User: The target is a bacterial inner membrane protein, or possibly one domain of it. Its site is made mostly of strands, with a few loop residues, and the binder is a 68-residue minibinder.

Target: MALLISLVVVAGLYYQFWYKPHRAPILRIWGIAPDGQEFRLLLTEHGEKEAVLLFGKKSFVAVPDTQNLYGGCYYLYLEDAHKNELLIELNESDLYPGGAIELQHNGGRKIHCEILKVRWSR

Starting binder: SFEEKVQDYLPPVFLYIWEEMDANEDFDVDDLLEKAYDKAKELAEKYGEEDAEEIAERIRRRLERILQ

Predicted starting complex, target first:
């Protein structure tokens, strides 16, 4: 009993002071569509993720509770001010210059984009 | 609507803090959020918005949810 309680306290302290403050790094992605248009994507990596994608003068913001990381792939559902949908698929294994990122606007054809740059920040 | 107006100010503010993160790799999120508020308020006042402070606070809250 005493040992188990001590382990729980130690685990709680580790989570509170070390794990929790460092668990949500900011991921920034510079991307480019096949037509040469560049975009910028910002998201946090863990838990319920929020995201913003900037494409020219338009922004798409994550719809709450629709972001998902499953099987090493981010599935991001974003909307602009007029409820135009943007779906993003991004494998964690493709987070490098030259990696693939898929965009789909309003249920249309998937657009095969390329990652130009990736930055991780805390 | 108010929310559509807020969304229209988000791109230039987002780009501004994105560039700040590039300039200072050791950035502080609270400092970035303060800069976002100030930039959004500056832009809204420049375009004559009567609710500039409300716009800036909403943008700060949206970015806070993303950055934390």
């Amino acid at each position: 009993m005493a040992l188990l309680i001590s382990l729980v306290v130690v685990a709680g302290l580790y989570y509170q002071f070390w794990y929790k403050p460092h668990r949500a790094p900011i991921l920034r992605i510079w991307g480019i569509a096949p037509d040469g248009q560049e975009f910028r994507l910002l998201l946090t990596e863990h838990g319920e993720k929020e995201a913003v994608l900037l494409f020219g003068k338009k922004s798409f913001v994550a719809v709450p509770d629709t972001q998902n990381l499953y099987g090493g792939c981010y599935y991001l559902y974003l909307e602009d001010a007029h409820k135009n949908e943007l779906l993003i698929e991004l494998n964690e294994s493709d987070l490098y210059p030259g990696g693939a990122i898929e965009l789909q606007h309003n249920g249309g054809r998937k657009i095969h984009c390329e990652i130009l740059k990736v930055r991780w920040s805390r | 609507s108010f929310e559509e107006k807020v969304q229209d100010y988000l791109p230039p503010v987002f780009l501004y803090i994105w560039e700040e993160m590039d300039a200072n790799e050791d950035f502080d999120v609270d400092d970035l959020l303060e800069k976002a508020y100030d930039k959004a308020k500056e832009l809204a006042e420049k375009y004559g918005e009567e609710d500039a402070e409300e716009i800036a606070e909403r943008i700060r809250r949206r970015l806070e949810r993303i950055l934390q």

Expert: Every structure and binding outcome here is computed from a modelled interface, not measured.

User: If we swap in Q7F/F27W, does the binder hold the target any differently?

Expert: Yes, it is predicted to hold better, and this becomes the working design. In helix 1, F7 gives up glutamine's side-chain hydrogen bonding to target S59, but bonds to it through the backbone and spreads over target S59, V61, D80 and A81. In the loop, W27 covers target I26 and S121, as F27 does. This candidate alone cannot divide the credit.

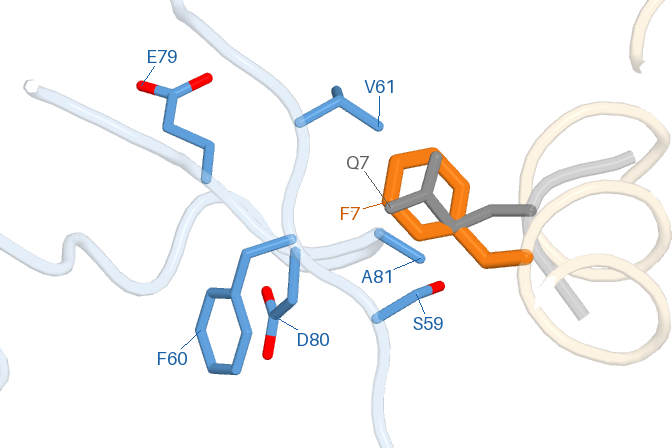
Q7F near target S59, V61, D80 and A81, with the old side chain gray, the new one orange and target residues blue. Only one of the repeated predictions is pictured each time, with dashes for its possible hydrogen bonds; a bond that most other predictions lack is treated as absent in the text.

User: Is I66V harmful or helpful to the complex?

Expert: Helpful, by prediction, so it is kept. In helix 3, valine retains target L42, E50 and A51, while shedding contacts with target L43, T44 and V52. Binder L67 now reaches target L42. The smaller side chain may let the helix settle better, though the contacts alone don't explain the gain.

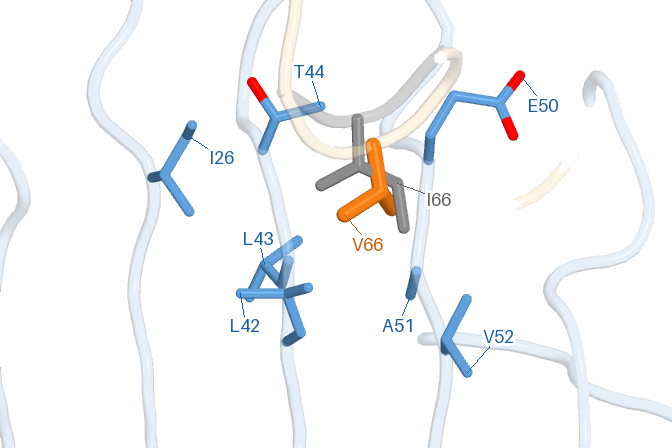
I66V beside target L42, E50, A51 and V52.

User: Tell me what L10R/W18Y does to affinity.

Expert: It sharply lowers predicted affinity and is dropped. In the working design, helix 1 rests L10 on target S59 and W18 across target R28, I29, R40, L41 and L42. The candidate cannot be placed reliably. The smaller ring, the added charge or both could be responsible.

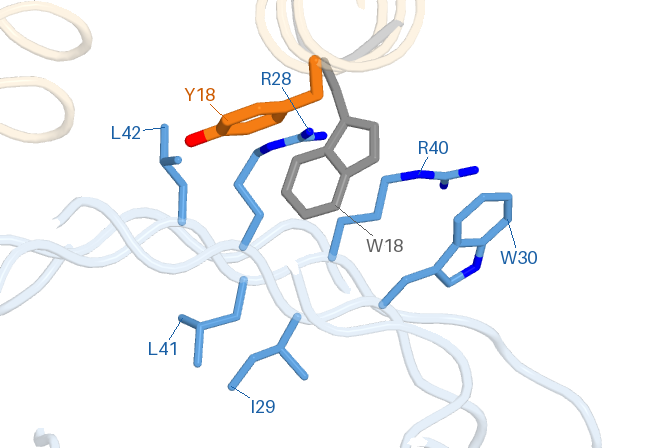
W18Y laid onto the earlier design's pose, near target R28, R40 and L42.

User: What's the binding verdict on P11L?

Expert: Unfavorable: much weaker computed binding, so proline stays. P11 in helix 1 lies against target L54, K57 and S59. Leucine loses the serine, and binder F14 loses target R40. Its bulk may push the helix out of position.

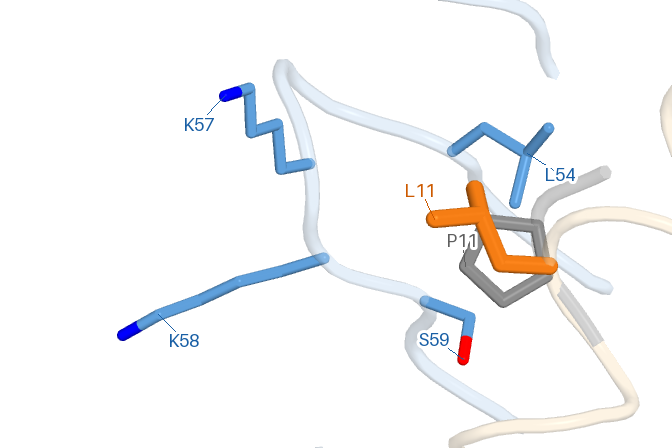
P11L beside target L54, K57 and S59.

User: Does F14I/W27F give better affinity than the working design has?

Expert: No, predicted affinity is poorer, and neither edit is kept. In helix 1, I14 retains target V52 and L54 but misses target R40 and L42, which phenylalanine reaches. F27 has the same partners as W27. That points toward position 14, without isolating it.

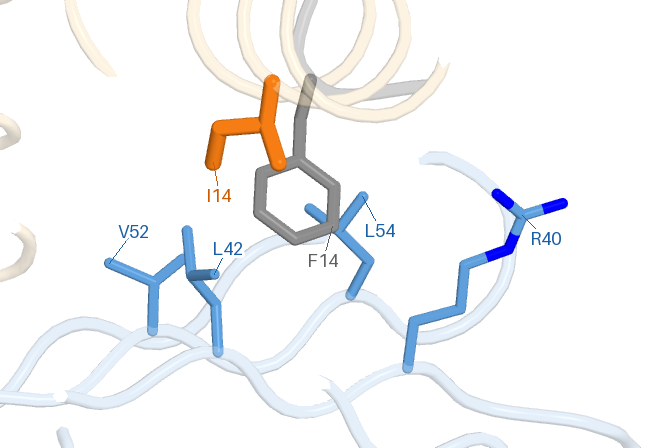
F14I among target R40, L42, V52 and L54.

User: Does swapping in L63F change the binder's hold?

Expert: Not really; the modelled hold is about the same, so leucine stays. L63 in helix 3 only grazes target V52, while phenylalanine rests on target L42. Other binder residues already cover that leucine, perhaps leaving little to gain.

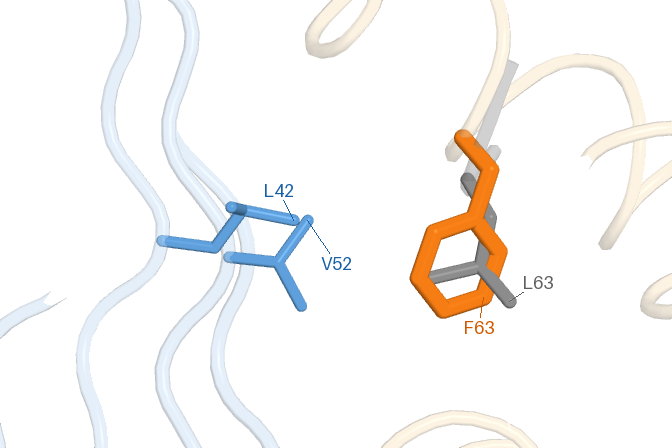
L63F near target L42 and V52.

User: Does F14H/E25R help or harm the complex?

Expert: It is predicted to do great harm and is discarded. Histidine puts a more polar ring where F14 meets the target's hydrophobic L42, V52 and L54. E25R reverses a loop charge that has no steady partner. No dependable pose emerges, so lost hydrophobic packing is only a plausible cause.

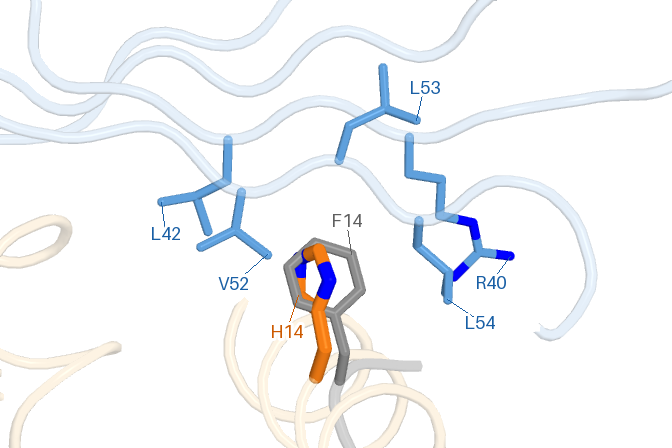
F14H beside target R40, L42, V52 and L54.

User: Tell me what P11A does to affinity.

Expert: It raises predicted affinity and joins the working design. Alanine only brushes proline's partners, target L54, K57 and S59. However, binder F7 gains target F60 and a backbone hydrogen bond to target S59. Given the leucine result, a small, helix-friendly residue probably lets its neighbors sit better. Binder L15 also gains target L54, but does so with P11L too.

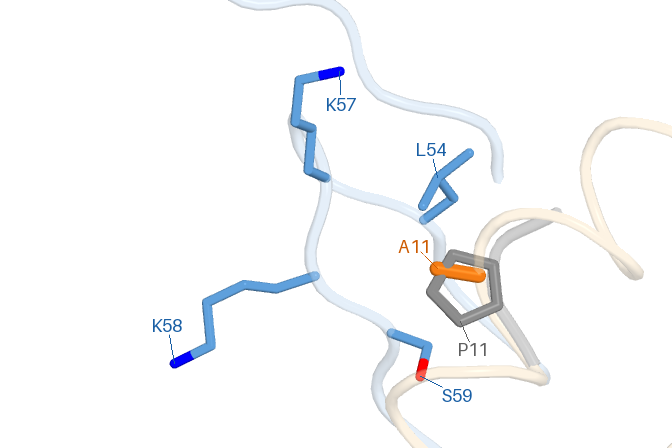
P11A beside target L54, K57 and S59.

User: What's the verdict on F7E?

Expert: Unfavorable: weaker predicted binding, so F7 stays. Glutamate hydrogen bonds to the backbone of target A81, but loses the ring's packing against target S59, F60 and V61. It also brings a negative charge near target D80, which likely repels it.

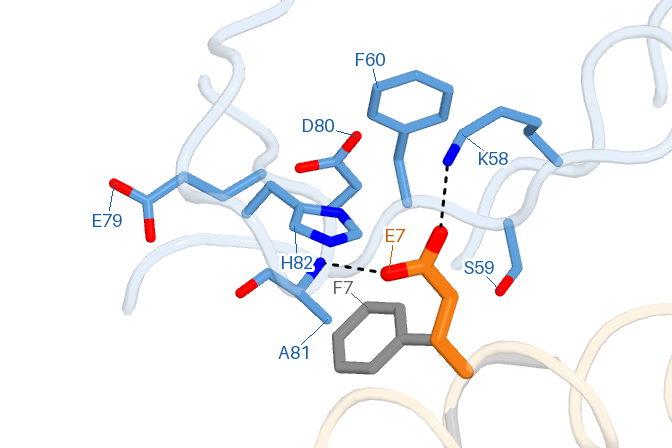
F7E near target S59, F60, D80 and A81.

User: Does M21Q/V66L improve on the working design's affinity?

Expert: No, computed affinity is far poorer, and both edits are dropped. M21 in helix 1 lies on target R28 and L42, while V66 now nestles among target L42, L43, T44, E50 and A51. The candidate has no trustworthy pose. Added polarity at 21 or crowding at 66 could explain it.

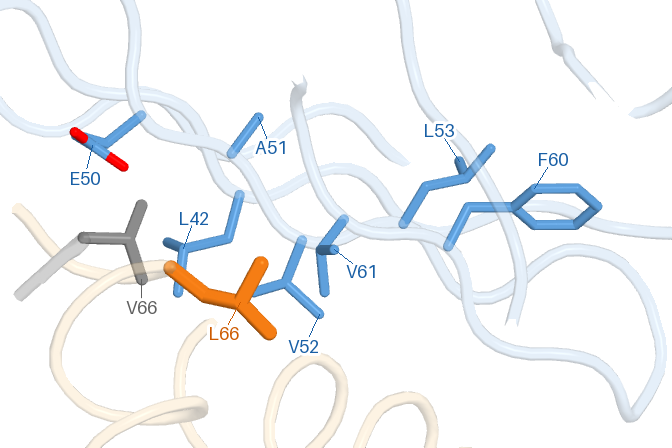
V66L laid onto the earlier design's pose, near target L42, E50, A51 and V52.

User: With R62M, does the binder hold on any differently?

Expert: Not really, by prediction, so R62 stays. Both side chains reach from helix 3 to target V61, suggesting that this contact doesn't need the charge.

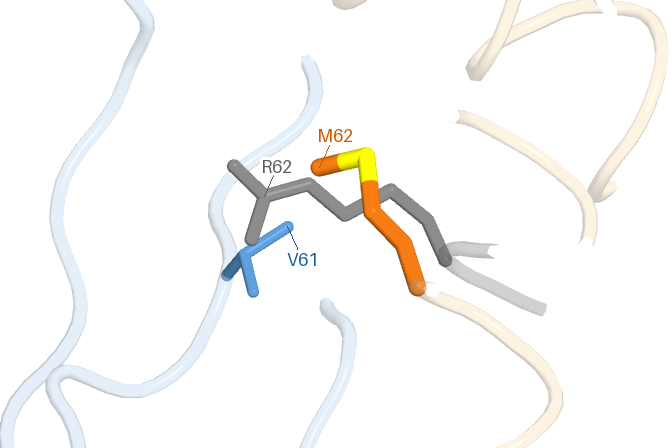
R62M beside target V61.

User: Is R62Q harmful or helpful?

Expert: Neither; it is modelled as roughly neutral and isn't adopted. Glutamine also meets target V61. Binder L15 loses target L54 and binder V66 loses target A51, at no evident cost.

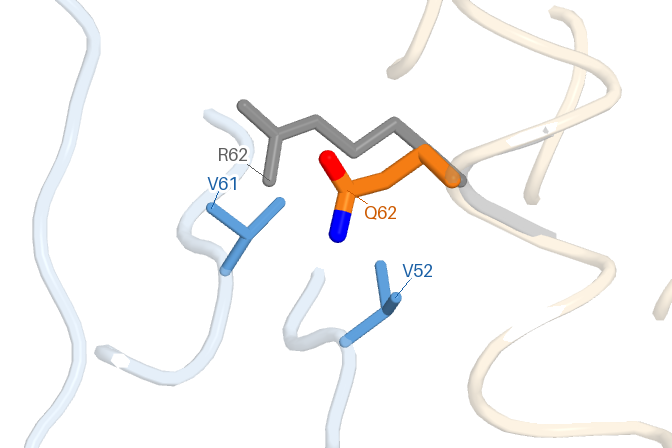
R62Q near target V52 and V61.

User: What does E25W/V66R do to affinity?

Expert: It greatly lowers expected affinity, so the working design stands. Binder E25 only skims target R119, whereas V66 sits closely against the strands. Arginine may be too long and polar for that spot, even with target E50 nearby. Without a reliable pose or separate edits, tryptophan could also be responsible.

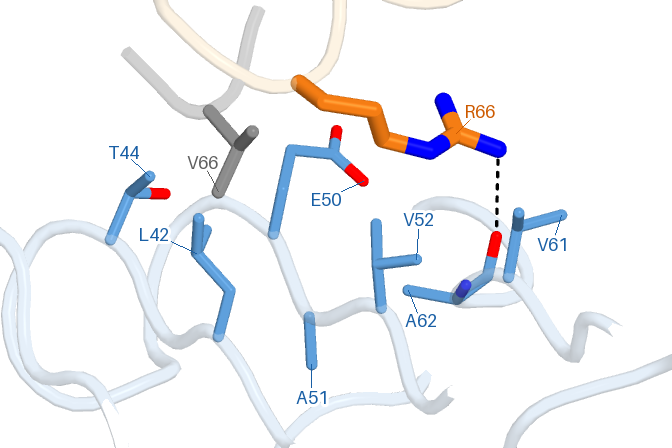
V66R among target L42, T44, E50 and A51.

User: What's the binding verdict on Q68W?

Expert: Indifferent: no real predicted change, so Q68 stays. This last residue trades a backbone hydrogen bond with target R122 for a glancing touch, and binder R65 loses its salt bridge to target E50. Neither link appears essential.

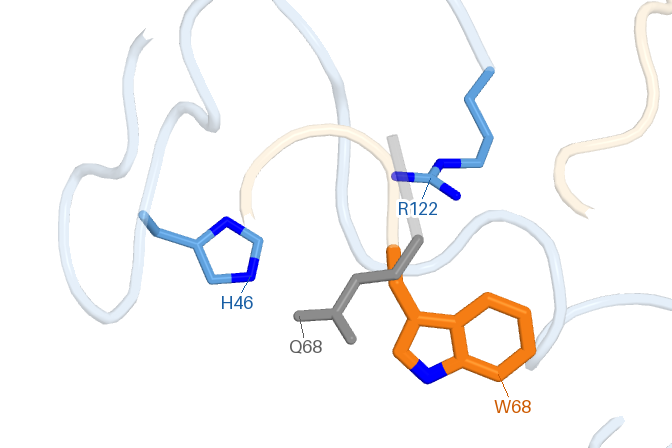
Q68W near target H46 and R122.

User: Does L67F give better affinity than the working design has?

Expert: No, modelled affinity is poorer, so leucine stays. L67 in helix 3 touches target L42 and makes a backbone hydrogen bond to target R122. Phenylalanine loses that bond and reaches target I26, which binder W27 loses. The ring may displace its neighbor.

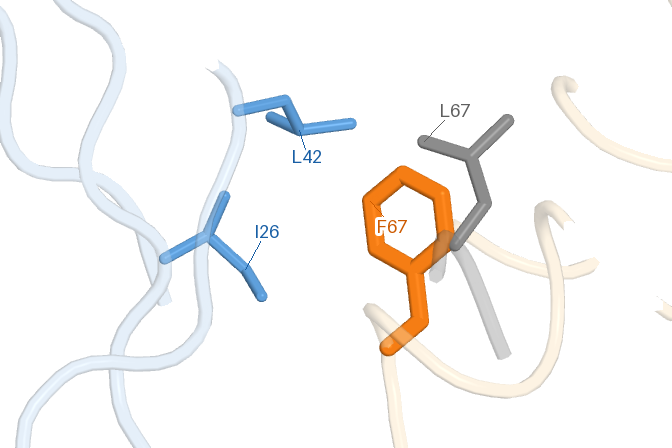
L67F beside target I26 and L42.

User: If we swap in F7Q, does the hold change?

Expert: Yes, the binder is predicted to lose hold, so F7 remains. Glutamine hydrogen bonds to the backbones of target S59 and E79, but gives up packing on target S59, F60 and V61. This reversal isolates position 7 and suggests that the ring's coverage outweighs those bonds.

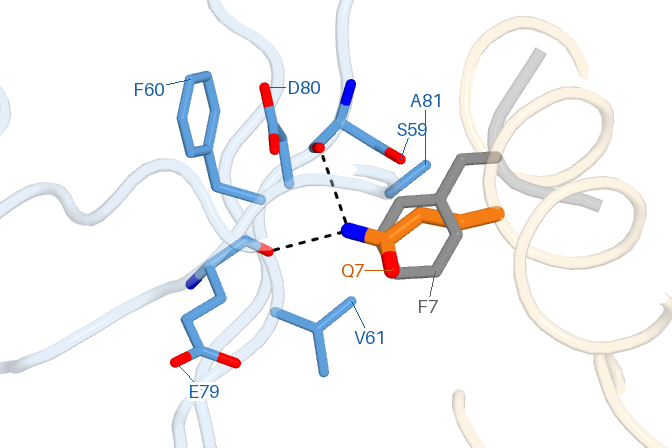
F7Q near target S59, F60, V61 and E79.

User: Is R65L harmful or helpful?

Expert: Neither; the prediction is roughly neutral, and R65 stays. Leucine in helix 3 still leans on target E50 without the salt bridge, again suggesting that this charge pair adds little.

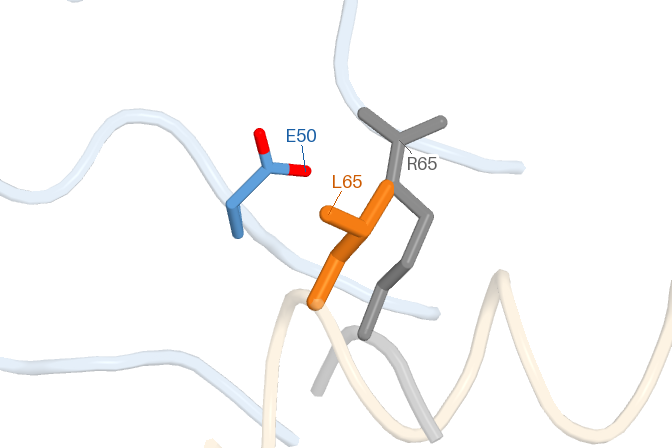
R65L beside target E50.

User: Which design comes out best overall?

Expert: The one carrying Q7F/P11A/F27W/I66V, with a confidently modelled interface and far better predicted binding than the start.

Final binder: SFEEKVFDYLAPVFLYIWEEMDANEDWDVDDLLEKAYDKAKELAEKYGEEDAEEIAERIRRRLERVLQ

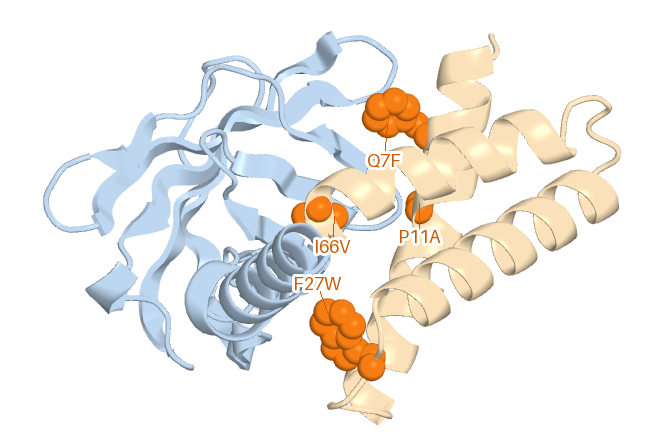
The final complex, with the target pale blue, the binder pale orange and the side chains of Q7F/P11A/F27W/I66V as orange spheres.

User: What does this target want from a binder?

Expert: The predictions favor broad hydrophobic coverage: an aromatic ring at binder position 7 over target S59, F60 and V61, with binder F14, W18 and M21 gathered around target L42. Those three change only in paired edits, so their individual importance is inferred. Binder W27 covers target I26, though its advantage over phenylalanine is unproven.

They also favor modest size at close contacts: alanine at binder position 11, valine at 66 and leucine at 67. They argue against extra bulk at 11 or 67, polar replacements at 7 and, less certainly, larger residues at 66 or smaller or more polar ones at 14, 18 and 21. Binder positions 62, 63, 65 and 68 tolerate the edits tried, with no predicted gain.